The starting design was a 78-residue helical minibinder that lay against its target, a thioesterase domain-containing protein from Clostridia, with its first two helices.

Target: MFFREPKNNGLDCRLFGTILTQNEECPYHNLLDMYIVELAPGEAVMELPTQKEHLNSMEAVHGGVTFSLLDTVMGIAVRTQNINCVTVEANINYLKPVLKSDNLIAIGKVVKLGKKIIVTEGLINNKEGEKVAVARGTYYNTGQFLAPPAYLIEE

Starting binder: MDEEEVERLEKEIKRLIRMVAKALGDPERGEAIYDYLKAVFARIKEKAEKLGISEEELRALIERLANGGSIVAMFLSR

Predicted complex (target, then binder):
């Protein structure tokens, strides 16, 4: 459940390790406690355990936290395709308030893998499995994320 | 309050211990995620410091949670 070991579902192990490292070392991702749960080609799953620091003045989770998680999980889904990227546009529909004693599960998926433009979708469920937000995102390919290792080129 | 934060830290430490144990058993995969595990440990040290847990107390806690073993220290070598 919370603090699960990250699962590699089909990525090159160097790519997997690099994505995990970059997420763990990112100050903003650390600030929000965003953890990678699972990576697969074109797909990422993250979790965010809610904390008091995430709350707005009404003691619900701030919509910026939810948006940050969706943008991040969709961007990581692009990076699983070995694509470095920046966000061009992302939108969110907030469907249900989120409370402090919760765990957000975010899923990002590549919908269209274009040459320069990548379209993604994302959703967040609460710990009861209820959908709390959905998103669509557009990312721009800025280049190869990680060069393939020599042994993969030979095979 | 503090109890909850310590419990969360202990869960994070247990996760690190499990990942290190797997990394020790599979050297190629262990090498691939070495930097990630170092980053996880660095975050654990930072959280422990905020809770007033010294480096020596943290080391003892990690050893206790690892059933007396030094596998985290062995793997991450400092």
């Amino acid at each position: 459940m919370f603090f699960r070991e990250p699962k590699n579902n089909g990525l090159d192990c160097r790519l997997f390790g690099t994505i995990l490292t970059q997420n763990e070392e990112c100050p903003y991702h650390n600030l929000l406690d965003m953890y990678i749960v699972e990576l697969a080609p074109g797909e990422a799953v993250m979790e965010l355990p809610t904390q008091k620091e995430h709350l707005n003045s009404m003691e619900a989770v701030h919509g910026g936290v939810t948006f940050s998680l969706l943008d991040t999980v969709m961007g990581i889904a692009v990076r699983t395709q070995n694509i470095n990227c920046v966000t061009v546009e992302a939108n969110i529909n907030y469907l249900k308030p989120v409370l402090k004693s919760d765990n957000l599960i975010a899923i990002g998926k590549v919908v269209k893998l274009g040459k320069k433009i990548i379209v993604t979708e994302g959703l967040i469920n609460n710990k009861e499995g209820e959908k709390v937000a959905v998103a669509r995102g557009t990312y721009y390919n800025t280049g190869q994320f990680l060069a393939p290792p020599a042994y993969l080129i030979e095979e | 309050m503090d109890e909850e934060e310590v419990e969360r830290l202990e869960k994070e430490i247990k996760r690190l211990i499990r990942m290190v144990a797997k990394a020790l058993g599979d050297p190629e995969r262990g090498e691939a995620i070495y930097d990630y595990l170092k980053a996880v440990f660095a975050r654990i040290k930072e959280k422990a410091e905020k809770l007033g847990i010294s480096e020596e107390e943290l080391r003892a806690l990690i050893e206790r949670l690892a059933n007396g073993g030094s596998i985290v220290a062995m793997f991450l070598s400092r």

Helix 1 ran along the target's N-terminal loop, from Phe2 to Glu5. Helix 2 covered a helical stretch from target Cys13 to Glu25 and reached target Asp33 and Tyr35. All structures and binding effects here were computed, and none has been tested experimentally.

## Step 1: Arg8→Gln + Tyr36→Gln

Binder Arg8 rested on target Phe2, while Tyr36 lay against target Pro6, Leu20, Thr21 and Glu24, with a backbone hydrogen bond to Thr21. Introducing both glutamines sharply lowered predicted affinity. No reliable pose emerged. Losing the broad aromatic ring was a plausible cause, though the mutations were not separated.

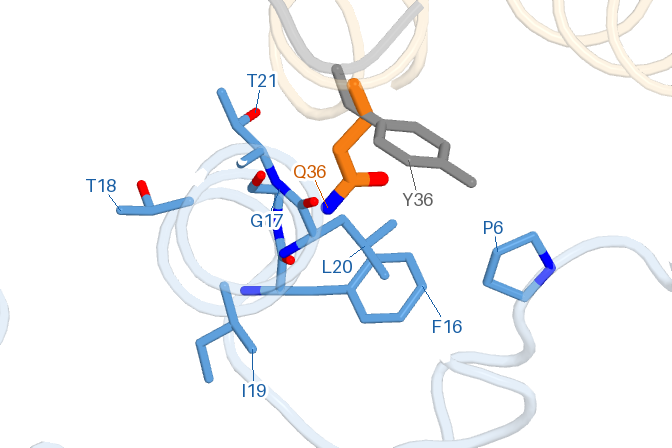
Tyr36→Gln on the incumbent's pose near target Pro6, Leu20 and Thr21, with the old side chain gray, the new one orange and target residues blue. Each close-up shows one of several predicted models, with close polar atoms joined by dashes; some don't hold up in repeat predictions, and the text doesn't count them.

## Step 2: Tyr36→Arg + Arg43→Asn

Along with Tyr36, this step replaced binder Arg43, which formed salt bridges with target Glu24 and Asp33, hydrogen-bonded to Asn30 and touched Tyr35. The variant was predicted to be a far weaker binder than the incumbent, the best design so far. Its placement was uncertain, perhaps because two well-connected side chains went at once.

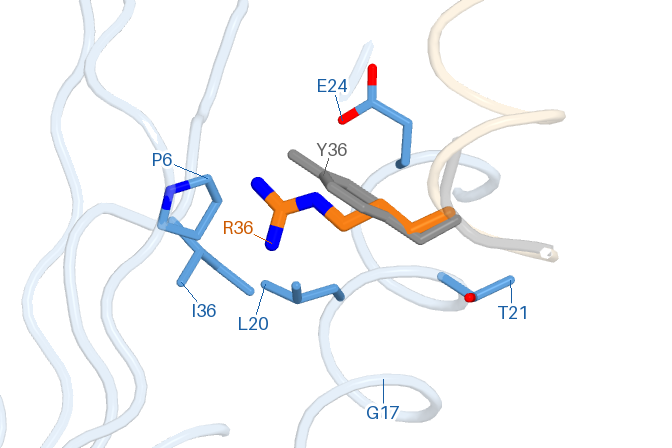
Tyr36→Arg on the incumbent's pose, near target Pro6, Leu20, Thr21 and Glu24.

## Step 3: Arg43→Ala

Here the binder's arginine between target Glu24 and Asp33 was trimmed to a methyl group. The variant ranked far below the incumbent in predicted binding and had no dependable pose. This mutation alone sufficed, suggesting that the acidic patch needed a long, positive partner.

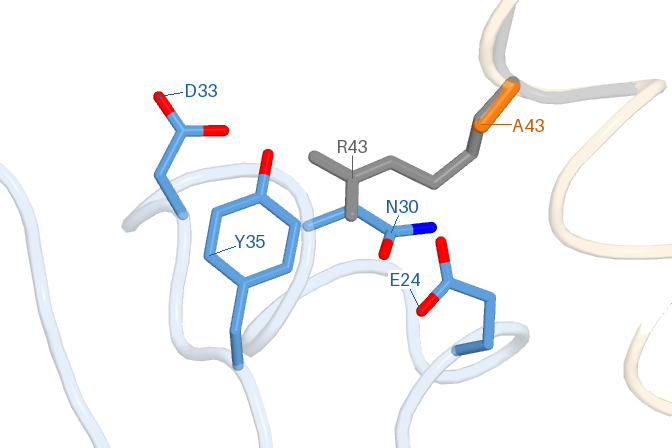
Arg43→Ala on the incumbent's pose, facing target Glu24, Asn30, Asp33 and Tyr35.

## Step 4: Arg43→Gln + Ala60→Lys

Arg43 exchanged its charge for a neutral amide, and Ala60, which had no steady target contact from helix 3, became lysine. Modeled binding was greatly reduced, with no settled pose. Glutamine can hydrogen-bond but cannot form salt bridges, which probably mattered more than the remote lysine.

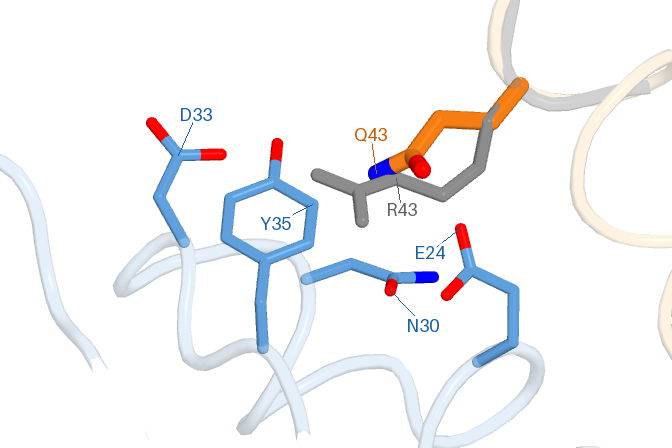
Arg43→Gln on the incumbent's pose, facing target Glu24, Asn30, Asp33 and Tyr35.

## Step 5: Met19→Lys + Ala32→Arg

Binder Met19 leaned on target Glu5, and Ala32 on target Cys13. The substitutions cut predicted affinity severely, and the binder could not be placed confidently. Arginine beside target Arg14 may have been repelled, but the lysine could also have been responsible.

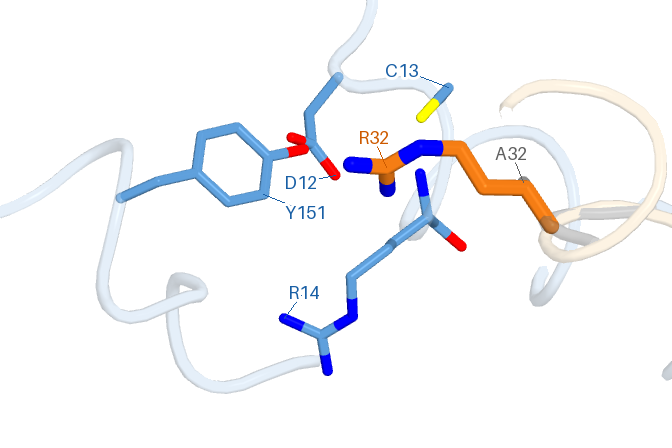
Ala32→Arg on the incumbent's pose, near target Asp12, Cys13 and Arg14.

## Step 6: Glu12→Pro + Val40→Gln

Binder Glu12 touched target Phe3, and Val40 sat against target Glu24. Introducing the pair lowered computed affinity steeply and left the pose unresolved. Proline lacks the backbone NH that a helix needs, so it may have distorted helix 1.

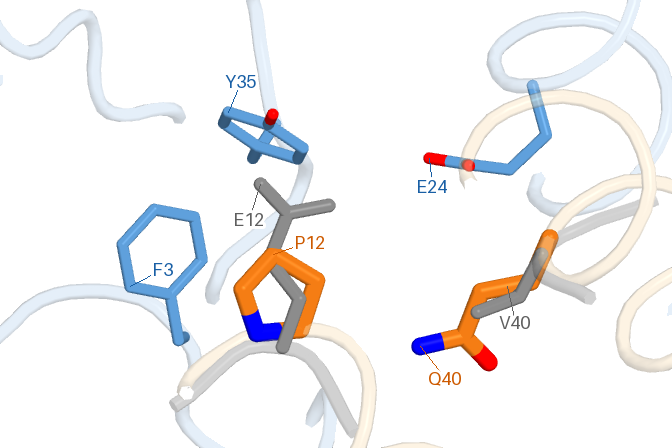
Glu12→Pro + Val40→Gln, with target Phe3, Glu24 and Tyr35.

## Step 7: Ile33→Val + Arg43→Pro

Binder Ile33 met target Phe16, while Arg43 bridged the two target acids. This variant was predicted to bind much more weakly, and no convincing complex formed. Proline removed the charge and probably strained helix 2, obscuring any effect of the valine.

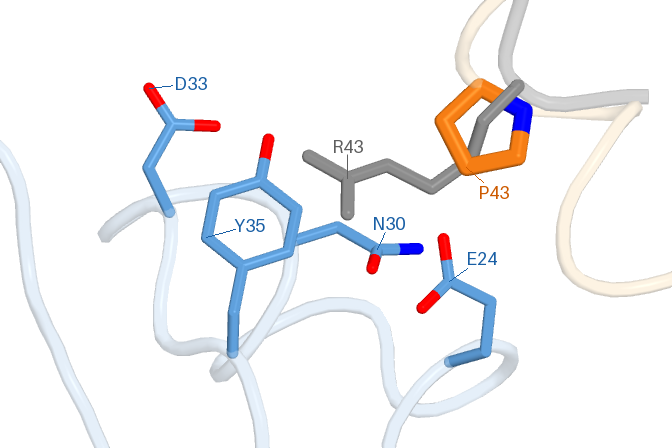
Arg43→Pro on the incumbent's pose, facing target Glu24, Asn30, Asp33 and Tyr35.

## Step 8: Tyr36→His

The binder's ring against target Pro6, Leu20 and Thr21 became a smaller, more polar one. The design ranked far below the incumbent as a predicted binder, without a trustworthy pose. This isolated Tyr36 as important: histidine presumably could not cover the same nonpolar surface.

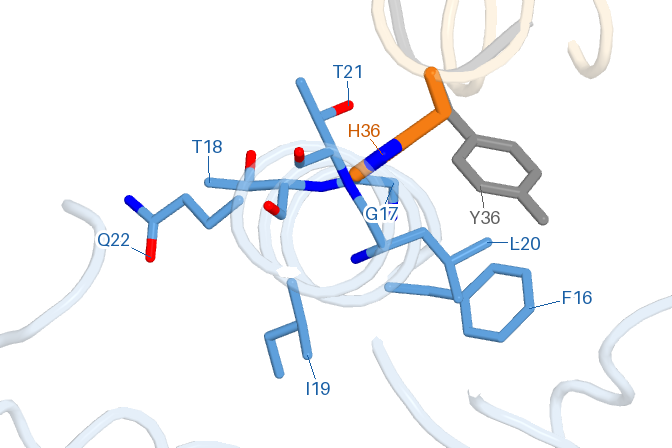
Tyr36→His on the incumbent's pose, near target Phe16, Leu20 and Thr21.

## Step 9: Tyr36→Asn + Arg43→Ile

The tyrosine on target Leu20 became a small amide, and the arginine at the acidic patch became a hydrocarbon. Predicted binding was heavily reduced, and the pose was undetermined. The loss of either ring or charge could have explained it.

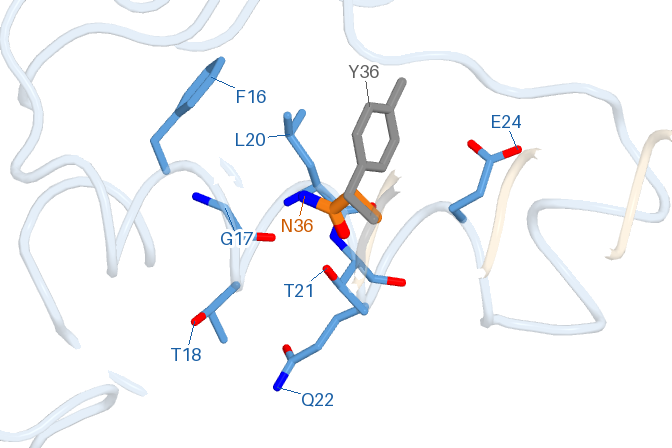
Tyr36→Asn on the incumbent's pose, near target Leu20, Thr21 and Glu24.

## Step 10: Asp35→Lys + Arg43→Lys

Binder Asp35 only grazed target Thr21, whereas Arg43 engaged Glu24, Asn30, Asp33 and Tyr35. The substitutions were roughly neutral for predicted affinity and were not kept. Lys43 retained the Glu24 salt bridge and Asn30 hydrogen bond but lost Asp33 and Tyr35. Lys35 settled on target Thr21, and Met19 reached target Pro6. Keeping the charge apparently preserved enough in this setting.

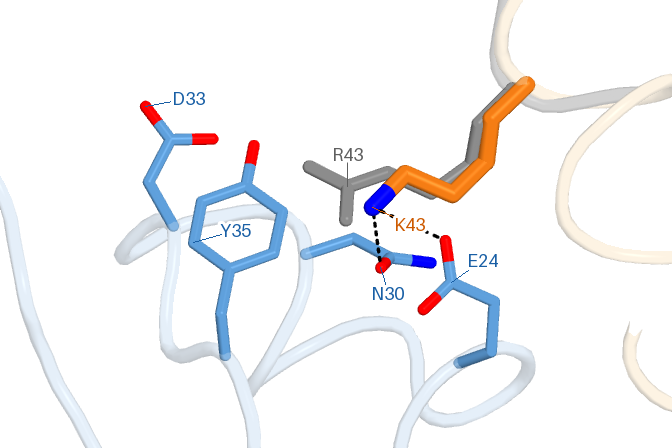
Arg43→Lys, with target Glu24, Asn30, Asp33 and Tyr35.

## Step 11: Ile33→Val + Asp35→Glu

Binder Ile33, on target Phe16, was shortened, and Asp35, at the edge of target Thr21, was lengthened. Introducing both lowered predicted affinity. Val33 no longer held Phe16, while Glu35 still only brushed Thr21, so the lost hydrophobic contact was the likelier cause.

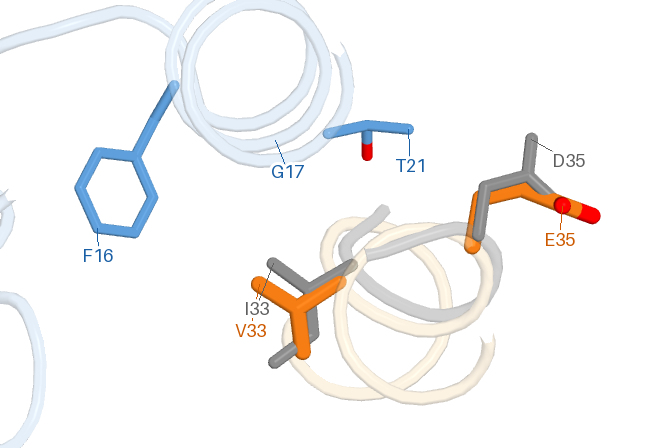
Ile33→Val + Asp35→Glu, with target Phe16, Gly17 and Thr21.

## Step 12: Glu12→Leu + Ala32→Phe

Binder Glu12 lay on target Phe3, and Ala32 on target Cys13. The variant was a stronger predicted binder and became the incumbent. Leu12 contacted both target Phe3 and Tyr35, Phe32 spanned target Cys13 and Arg14, and Arg15 gained target Glu5. Both mutations plausibly buried more nonpolar surface, though their shares were unknown.

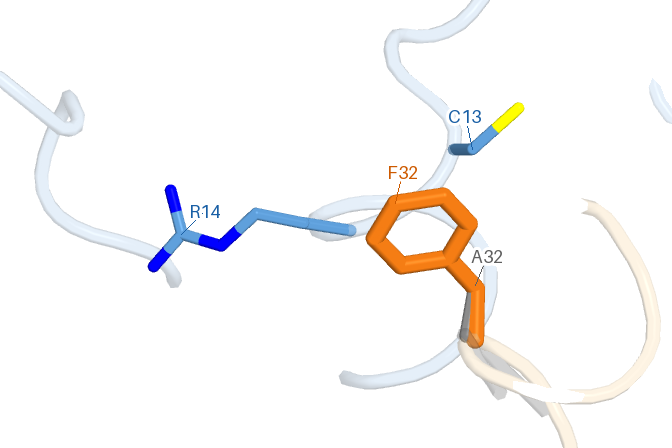
Ala32→Phe, with target Cys13 and Arg14.

## Step 13: Glu5→Lys + Arg8→Met

In the new incumbent, binder Glu5 skimmed target Gln51, and Arg8 rested on target Phe3. With both mutations, the design ranked higher in predicted binding and was carried forward. Lys5 hydrogen-bonded to target Gln51 and formed a salt bridge with Glu53, while Met8 lay against Phe3 and Gln51. The charge reversal probably suited the nearby acid, and methionine the aromatic ring.

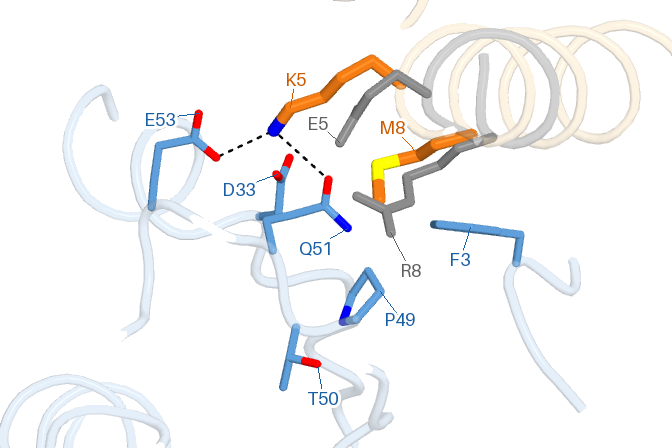
Glu5→Lys + Arg8→Met, with target Phe3, Gln51 and Glu53.

## Step 14: Lys5→Ala + Arg43→Lys

Binder Lys5 held target Gln51 and Glu53, and Arg43 at this point touched target Glu24 and hydrogen-bonded to Asn30. With these mutations applied, modeled binding was greatly reduced and no clear pose remained. Lys43 had been tolerated in step 10, so losing Lys5 may have been decisive, or lysine at 43 may have depended on its earlier partner, Lys35.

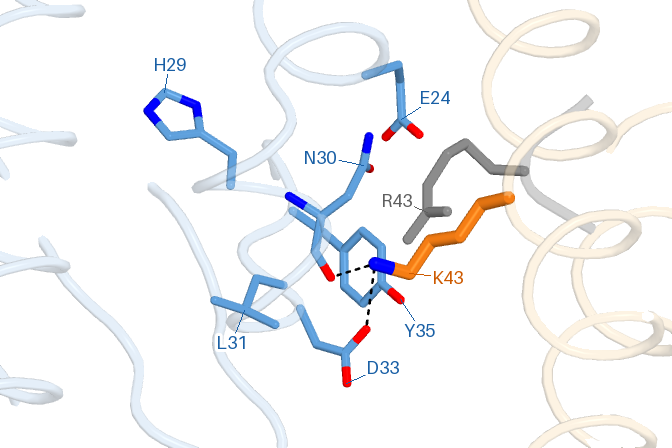
Arg43→Lys, with target Glu24, His29, Asn30, Asp33 and Tyr35.

## Step 15: Lys11→Ala

Binder Lys11 lay against target Phe3. The substitution enhanced predicted affinity and gave a new incumbent. Ala11 kept Phe3 and added target Met1, which binder Glu7 and Met8 now also touched, while Arg18 reached target Phe2. The smaller side chain seemingly made room for the target's N-terminus.

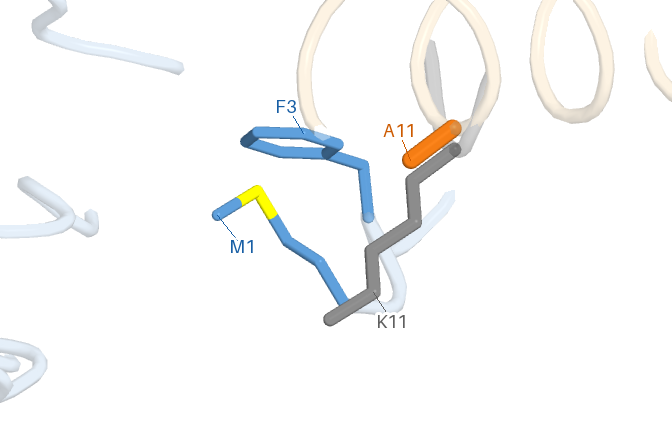
Lys11→Ala, with target Met1 and Phe3.

## Step 16: Leu12→Val + Arg43→Glu

Binder Leu12 sat against target Phe3 and Tyr35, and Arg43 again bridged target Glu24 and Asp33, with hydrogen bonds to Asn30 and Tyr35. Introducing the pair lowered predicted affinity drastically, leaving no credible pose. Glutamate was probably repelled by the two acids, and the shorter valine may have added to the loss.

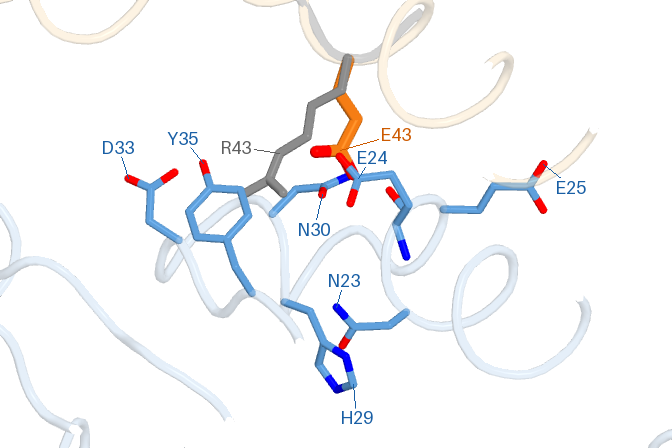
Arg43→Glu on the incumbent's pose, near target Glu24, Asn30, Asp33 and Tyr35.

## Step 17: Met19→Ile + Phe75→Tyr

Binder Met19 touched target Glu5, while Phe75 in helix 4 had no stable target contact. The variant was predicted to be a much weaker binder. Ile19 kept Glu5 and added target Pro6, and Tyr75 remained off the interface. Despite other gains, including a salt bridge from Arg15 to target Glu24, binder Glu7, Met8 and Ala11 all lost target Met1. That loss may have contributed, but the contacts did not readily explain so large a drop.

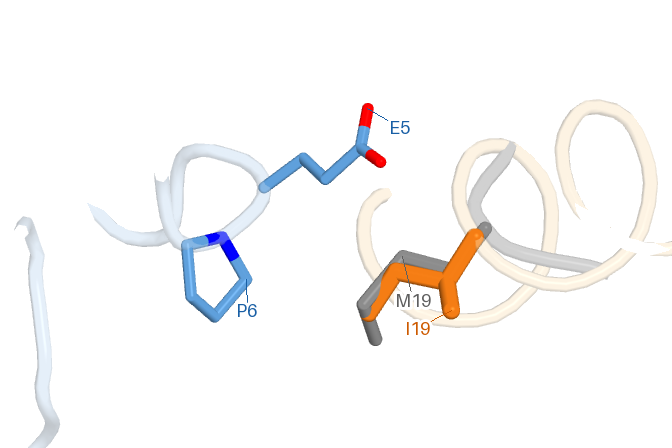
Met19→Ile, with target Glu5 and Pro6.

## Step 18: Ala39→Lys

Binder Ala39 nestled against target Glu24 and Glu25. With lysine there, the design ranked far below the incumbent in predicted binding. Lys39 did form a salt bridge with Glu25 and touch Thr21, but Glu7 and Met8 lost target Met1, and Met8 also lost target Asp33 while gaining Gln51. The extra bulk may have shifted the binder, costing more than the charge pair returned.

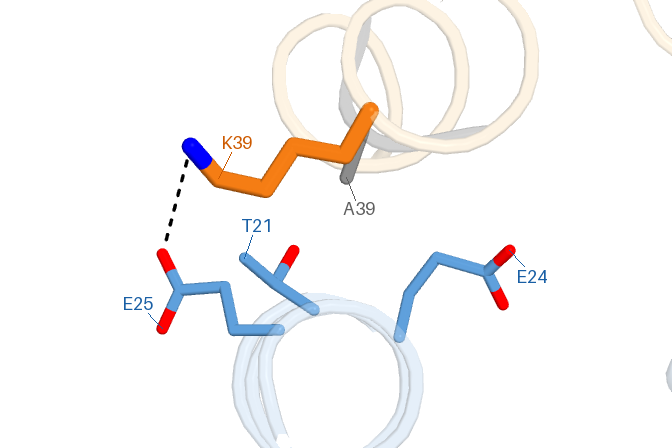
Ala39→Lys, with target Thr21, Glu24 and Glu25.

## The final design

The best design came from step 15 and carried Glu5→Lys + Arg8→Met + Lys11→Ala + Glu12→Leu + Ala32→Phe. It ranked far above the start in predicted binding, with a confidently modeled interface.

Final binder: MDEEKVEMLEALIKRLIRMVAKALGDPERGEFIYDYLKAVFARIKEKAEKLGISEEELRALIERLANGGSIVAMFLSR

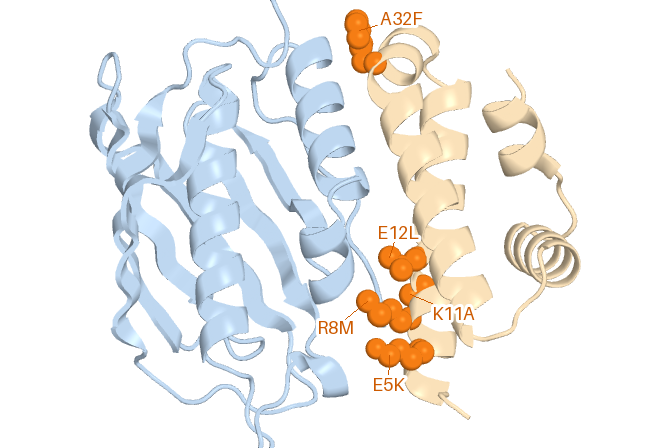
The final complex, with the target pale blue, the binder pale orange and side chains that differ from the start as orange spheres.

## What this target wants

The predictions favored two anchors on binder helix 2: Tyr36, a large aromatic against target Pro6, Leu20 and Thr21, and Arg43, a long cation between target Glu24 and Asp33. Around them, they favored isoleucine at 33 for target Phe16, a small residue at 39 and, as part of a pair, phenylalanine at 32.

On helix 1, they favored a nonpolar face of Met8, Ala11 and Leu12 for target Met1, Phe3 and Tyr35, plus Lys5 near target Glu53. Of these, only Ala11 was tested alone.

They argued against replacing Tyr36, removing or reversing the charge at 43, putting proline in either helix, and adding a salt bridge at the expense of contact with the target's N-terminus.